Helical minibinder design against an Actinomycetota CoA-binding protein

A leucine on a target helix, approached by both binding helices of a 91-residue minibinder, is the landmark of this site on a CoA-binding protein from Actinomycetota. The target sequence may represent a single domain. All structures and outcomes here are computed predictions, and real binding may differ.

Target: MEFHDPEVIKSILTHYRSWAIVGASASQSRPSHGVMRFLDSLGYQVIPINPNGNEVLGKKCFPSLTAASSEYDIEVVDVFRKPSEVEAIALEAIAIGARAIWFQLGVVNTSAANTAKNGGLQVVMDTCPLIEIPKLGLSFDSWDKSSVQDKLRSTEEF

Starting design: QPNSADIIFERIFQLHMRFLRQAQKYKKAKGKGGSKSAEKKFKKIIKEFEKLLKFFFKMFTEYDDDDDEEEDEEDEKELKKEMKEFKKLLQ

The two are predicted to dock like this:
């Protein structure tokens, strides 16, 4: 499957900390919310992007990547949008100088992925950190220090 | 009745925590000369979690306020079935 290179996935997950979540939702029933909770619990900097949102997980929600980029150095653009909508997001990710774009599980658009790659970004498509972090055996101890939930999980390991 | 979807998500998150613990156990065993049987089991756990998560994402990654409740009930039943299968695998 294209854009599923384990070395690229590992590089993104281990080298970048600042993740803009395009399609972020305050609704706990939405996958974007769950992925944001997970990344936040591991110590990633999570920046919610939604034109209709105000706040997610106690974090200011920005209406666009461009707006968020005025306040944050966005490294990874994590996309929870319809495949038909993601070409524009890829172009905006390039324009703000992001390092990587991650099209989430079920978000498949090879044209947008190639656009991002040709624009110099690392690209991952049709997978999720919830799968890849345990699959790759990445350590949680170094990222566990800033989350109450991670502290509770560490207690279970004692 | 607040939000039965929140209950489903919390169940997925609990199963994910168990998956994370299994991954840590596998990594530790691999470093100490783990077996092919442990590797095969771990690969199956990854595959089944991916299947479960695909159902969850399909069911809850609607991009507007749609109202296809009857399709959601069938998907919810299938998601619960996949959660049971994954839970058995973790035992």
């Amino acid at each position: 499957m294209e854009f599923h290179d384990p070395e690229v996935i590992k590089s993104i997950l281990t080298h970048y900390r600042s993740w803009a979540i395009v399609g972020a939702s305050a609704s706990q029933s939405r996958p974007s919310h769950g992925v944001m909770r997970f990344l936040d619990s591991l110590g990633y900097q999570v920046i919610p992007i939604n034109p209709n949102g105000n706040e997610v997980l106690g974090k200011k929600c920005f209406p666009s990547l461009t707006a968020a980029s005025s306040e944050y150095d966005i490294e990874v653009v994590d996309v929870f949008r319809k495949p038909s909508e993601v070409e524009a997001i890829a172009l905006e990710a390039i324009a703000i100088g992001a390092r990587a774009i991650w099209f989430q599980l079920g978000v498949v658009n090879t044209s947008a992925a190639n656009t991002a790659k040709n624009g110099g970004l690392q690209v991952v498509m049709d997978t999720c950190p919830l799968i890849e972090i345990p699959k790759l055996g990445l350590s949680f101890d170094s990222w566990d220090k800033s989350s109450v939930q991670d502290k509770l999980r560490s207690t279970e390991e004692f | 009745q607040p939000n039965s979807a929140d209950i489903i998500f919390e169940r997925i998150f609990q199963l994910h925590m168990r998956f994370l613990r299994q991954a840590q156990k596998y990594k530790k065993a691999k470093g100490k000369g783990g077996s092919k049987s442990a590797e095969k089991k771990f690969k199956k756990i990854i595959k089944e979690f991916e299947k479960l998560l695909k159902f969850f994402f399909k069911m809850f990654t609607e991009y507007d306020d749609d109202d296809d409740e009857e399709e959601d009930e069938e998907d919810e039943k299938e998601l619960k079935k996949e959660m049971k299968e994954f839970k058995k695998l973790l035992q």

That leucine, L130, meets binder H16 on the first helix and F49 and L53 on the second. The first helix also covers target F38 and P134, while the second runs past target I131, L105 and P31 into a loop. Each variant is compared with its parent, the best design so far, whose sequence is retained unless the variant improves on it. Edited residues always belong to the binder.

1. M17->L and F49->Y alter a methionine with no stable target contact and a ring lying against target L130 and I131. The variant is predicted to bind worse. L17 reaches target W143, but Y49 keeps only I131, and binder H16 loses its hydrogen bond to the L130 backbone. The added hydroxyl may suit this nonpolar patch poorly.

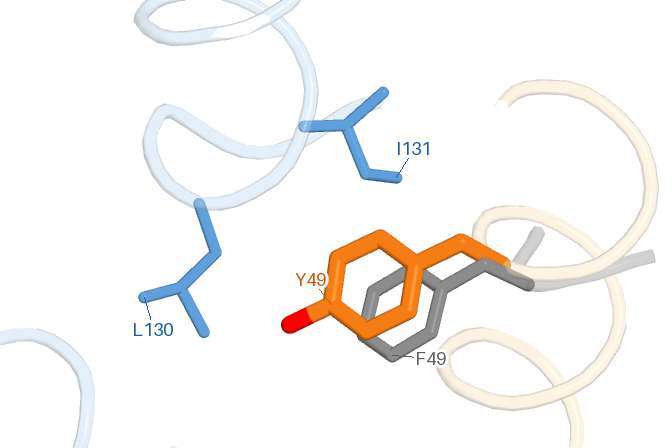
F49->Y beside target L130 and I131, with the old side chain gray, the new one orange and target residues blue. Throughout, dashed lines are the polar contacts of just the one model drawn; the text follows the consensus of the predictions, so the two can differ.

2. I46->D replaces a contact with target K135, and F57->I removes a ring set among target P31, F80, L105 and C128. Together they are expected to reduce affinity sharply. The binder cannot be placed reliably, so no contacts explain this, though isoleucine plausibly underfills the ring's space.

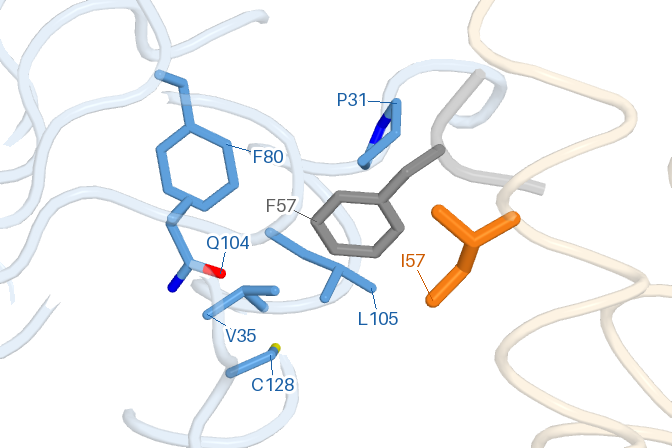
F57->I, superimposed on the parent's pose, among target P31, F80, L105 and C128.

3. Binder L53 touches target L105, C128, L130 and I131, and loop residue Y63 touches R81 and K82. With L53->V and Y63->W, the design is less likely to bind, by the model. The binder shifts and W63 adds target F80, P83 and V107, but V53 loses L105 and C128, probably because valine is too short.

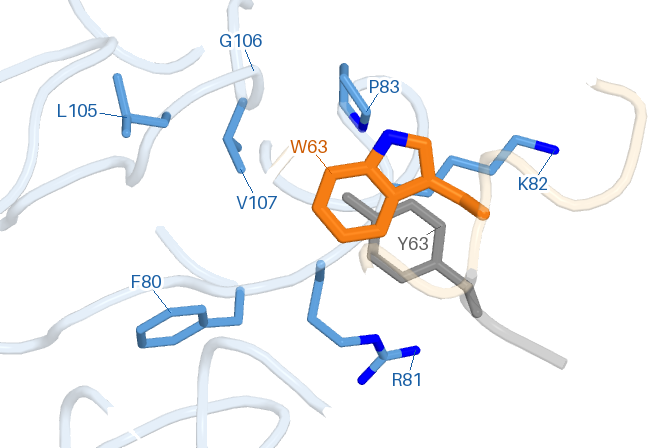
Y63->W beside target F80, R81, K82, P83 and V107.

4. M17->K and E50->L accompany L53->V, changing the uncommitted methionine, a glutamate against target I131 and the leucine beside target C128. Predicted binding is far weaker. No dependable arrangement emerges, leaving the cause unresolved among the three edits.

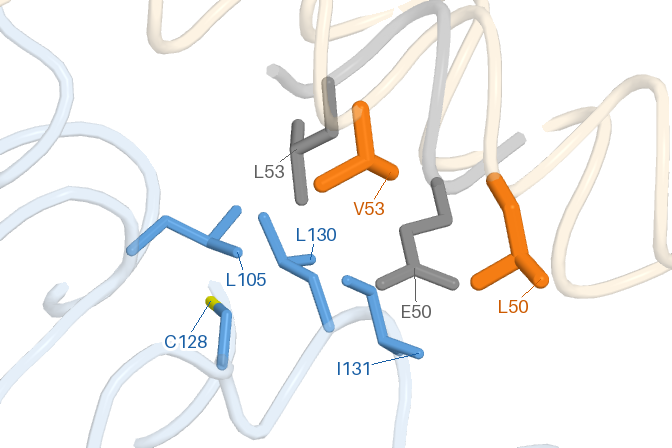
L53->V and E50->L with target L105, C128, L130 and I131.

5. F9->Y modifies a ring resting on target G34 and R37, while E62->I replaces a loop residue whose backbone hydrogen-bonds to target R30. The pair is predicted to weaken binding. Y9 trades R37 for Q28, I62 makes no lasting contact, and binder Y63 leaves target R81 and K82. A new salt bridge from binder D64 to R30 apparently cannot compensate.

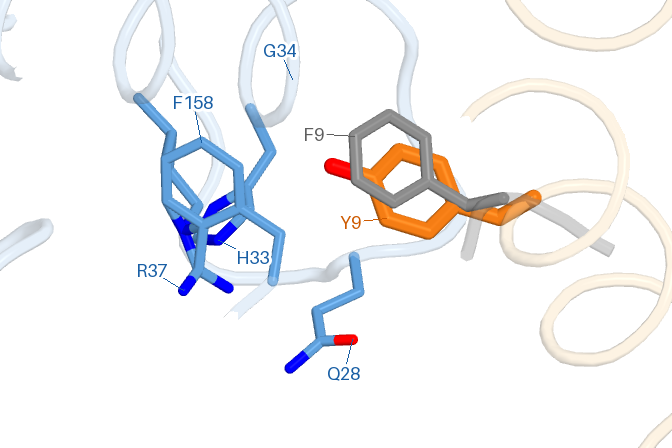
F9->Y near target Q28, G34 and R37.

6. F19->Y, at a contact with target P134, joins L53->V in the nonpolar patch and Y63->W beside target R81 and K82. Affinity is expected to fall. Y19 retains P134 and W63 broadens its contacts, but V53 again loses target L105 and C128, and binder F49 leaves L130 and I131. Looser central packing is a likely cause.

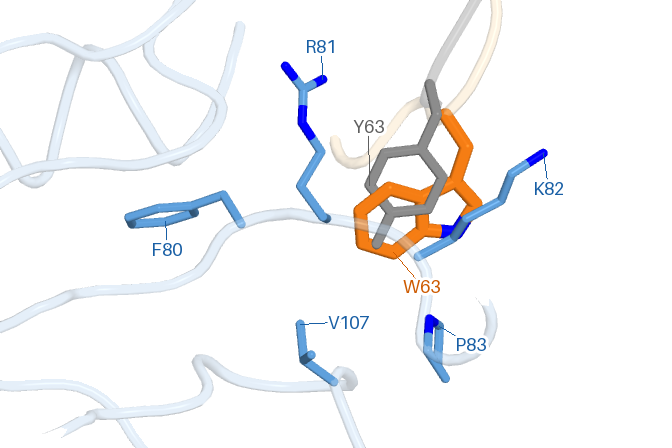
Y63->W with target F80, R81, K82 and V107.

7. H16->A, F42->L and F57->H replace, respectively, the histidine against target F38 and L130, a ring grazing P134 and K135, and the ring between P31 and L105. This variant is predicted to bind much worse. Its placement is uncertain, but removing a hydrogen-bonding side chain and putting a polar ring in nonpolar surroundings could both contribute.

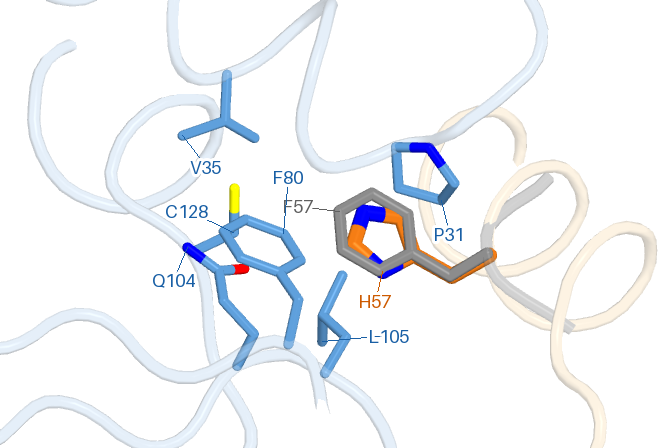
F57->H among target P31, F80, L105 and C128.

8. Binder A5 brushes target S29, A23 sits against P134, and F60 covers S29 and P31. The edits A5->L, A23->Y and F60->Y are predicted to weaken binding greatly. In a shifted complex, L5 meets S29, Y60 keeps only P31, and Y23 exchanges P134 for target G137 and F140. Tyrosine may be too bulky for alanine's close approach.

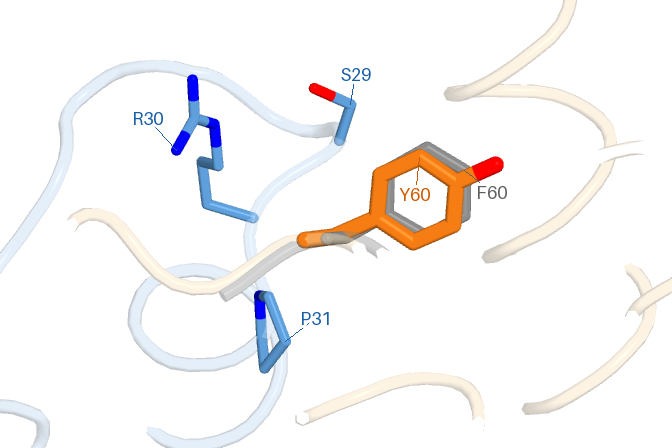
F60->Y beside target S29, R30 and P31.

9. H16->I, K54->W and Y63->M alter contacts with target F38 and L130, with L105, and with R81 and K82, respectively. By the model, binding becomes far less likely. There is no trustworthy geometry to interpret, although isoleucine cannot supply histidine's side-chain hydrogen bond.

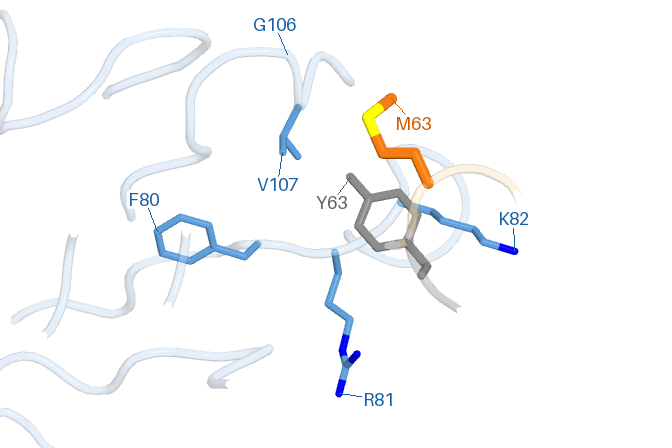
Y63->M, overlaid on the parent's pose, near target F80, R81 and K82.

10. F9->M replaces the ring on target G34 and R37, and L53->V shortens the leucine that reaches target L105 and C128. The combination is expected to reduce affinity. The binder moves, with M9 keeping only G34 and V53 only L130 and I131. Valine's recurring loss of contacts suggests that leucine's reach matters.

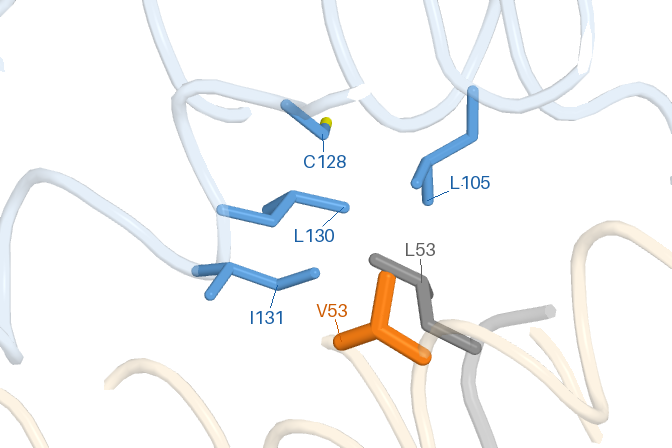
L53->V against target L105, C128, L130 and I131.

11. Q24->K changes a residue without a regular target partner, while F49->V and F60->Y change the rings on target L130 and I131 and on S29 and P31. The model predicts worse binding. The binder shifts, K24 remains unengaged, and V49 and Y60 merely skim the target, suggesting a cost from lost nonpolar packing.

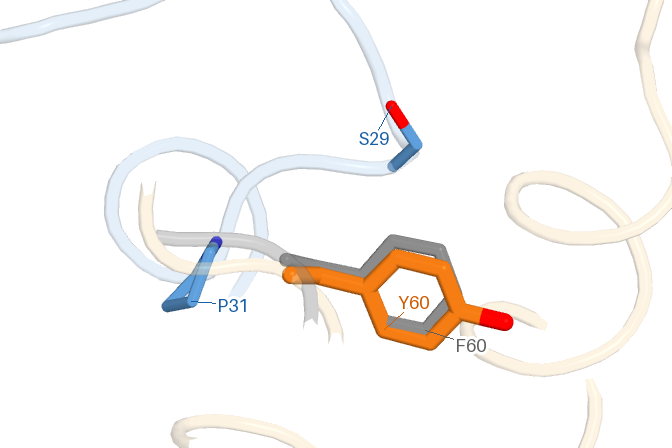
F60->Y near target S29 and P31.

12. D6->A removes a charge that grazes target Q28 and S29, and Y63->W enlarges the ring on target R81 and K82. These edits are predicted to strengthen binding, and both enter the new parent. A6 rests on Q28, and W63 adds target F80, P83 and V107. Binder Q24 gains hydrogen bonds to the target backbone at G137 and L138, and the F60 backbone gains one to target R30. Tryptophan's broad face may pay off with L53 intact, though alanine could equally be responsible.

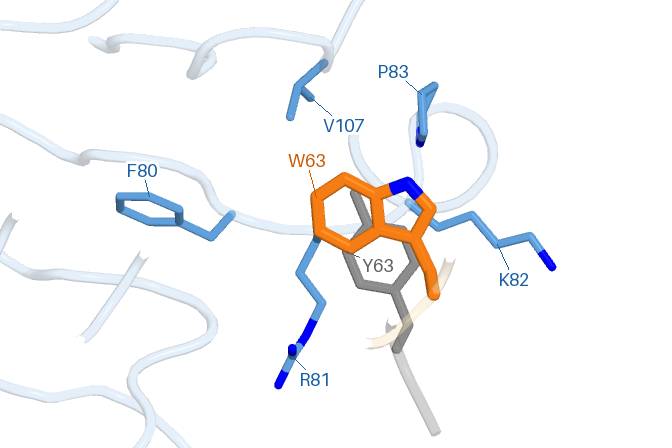
Y63->W against target F80, R81, K82, P83 and V107.

13. A23->N and I46->E put polar groups at contacts with target P134 and K135, while D65->E lengthens a loop residue lacking a stable partner. A large drop in affinity is expected. N23 hydrogen-bonds to the P134 backbone and E46 still touches K135, but binder Q24 loses both hydrogen bonds. The new polar groups may not repay the cost of shedding water.

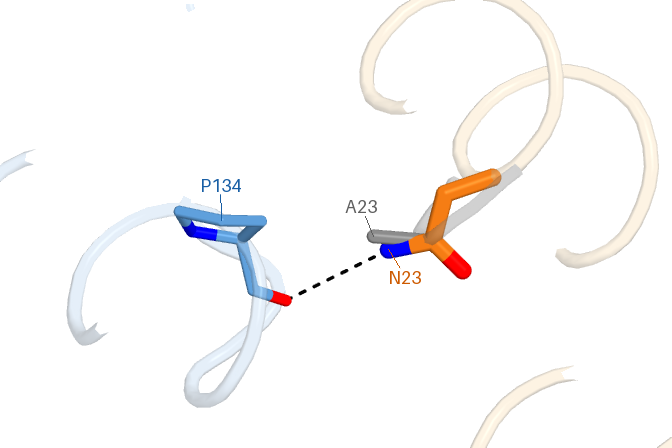
A23->N beside target P134.

14. I46->L reshapes the side chain against target K135, and F56->W enlarges the ring on target P31. The result is predicted to bind worse. Both contacts persist, but elsewhere some form and others break: binder Q24 loses its bond to target G137, and W63 leaves target F80. The contacts offer no clear explanation.

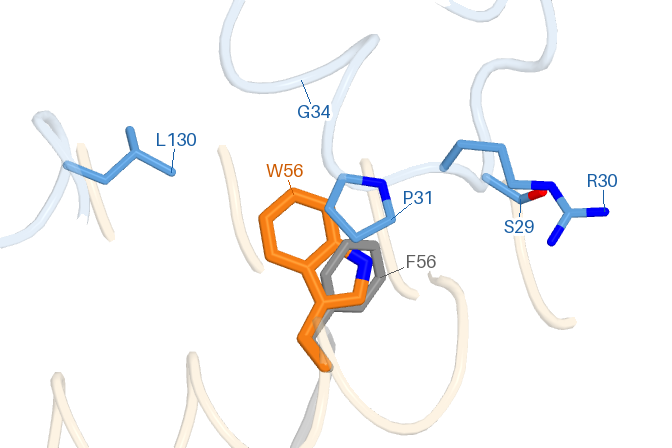
F56->W near target R30, P31, G34 and L130.

15. In the parent, F9 touches only target G34, M17 has no stable partner, and W63 spans target F80 to P83 and V107. F9->H, M17->F and W63->Q are together expected to enhance affinity, and all are carried forward. H9 lies against target Q28 and S29 and hydrogen-bonds to the backbone of Q28 and R30, while binder F13 moves from target F38 onto G34 and L130. F17 only brushes target L152, and Q63 only R30. Histidine's pairing with the target loop may outweigh the lost tryptophan contacts, although no variant isolates it.

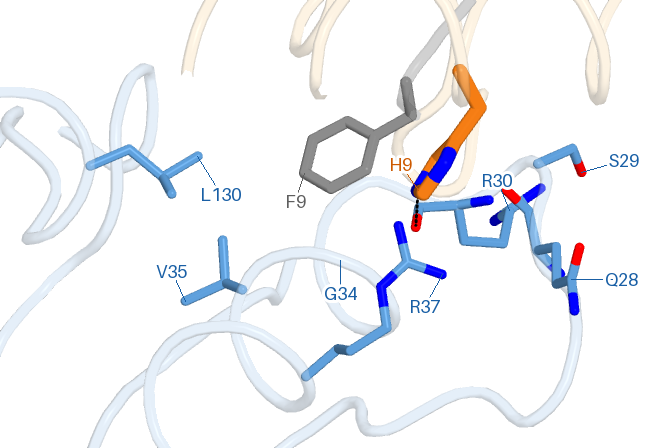
F9->H beside target Q28, S29, R30 and G34.

16. F19->A removes the ring on target P134, L53->I rebranches the leucine reaching L105 and C128, and D64->V replaces a residue grazing K82. The variant is predicted to bind far worse. A19 loses contact, I53 keeps only target L130 and I131, and binder H9 loses its bond to target R30. Isoleucine gives up the same contacts as valine, suggesting that shape matters as well as size.

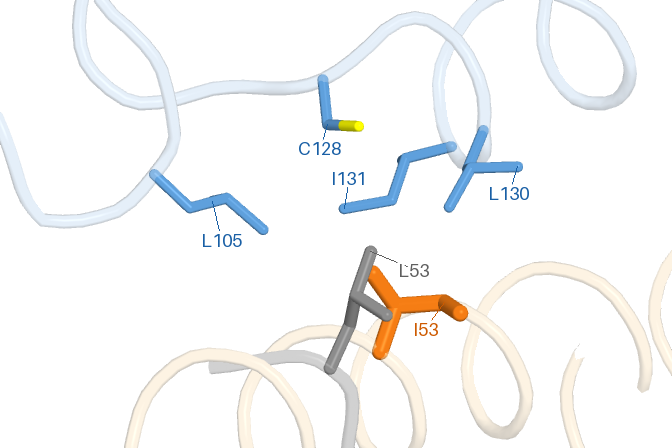
L53->I among target L105, C128, L130 and I131.

The best design by prediction is variant 15, which differs from the start by D6->A, F9->H, M17->F and Y63->Q.

Final design: QPNSAAIIHERIFQLHFRFLRQAQKYKKAKGKGGSKSAEKKFKKIIKEFEKLLKFFFKMFTEQDDDDDEEEDEEDEKELKKEMKEFKKLLQ

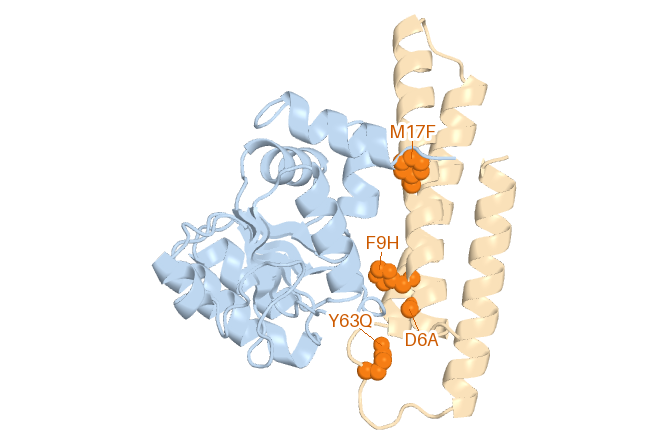
The final complex, with the target pale blue, the binder pale orange and side chains that differ from the start as orange spheres.

The predictions favor a nonpolar center on the binder: leucine at 53 spanning target L105, C128, L130 and I131, with phenylalanines at 49 against L130 and I131 and at 56, 57 and 60 around P31. On the first helix, they favor H16 bonded to the target L130 backbone, and F19, L20 and a small A23 around target P134. Toward the edge, the preferred design pairs histidine at 9 with the target loop backbone, has alanine at 6, and retains E10's salt bridge to target R37 and I46 against K135. Position 63 appears more tolerant, since improved variants carry either tryptophan or glutamine.

Because every variant combines edits, these preferences remain inferences. The predictions argue against beta-branched residues at 53, smaller or more polar side chains at 49 and 57, tyrosine at 60, acids at 46, larger residues at 23, and replacement of H16 or F19.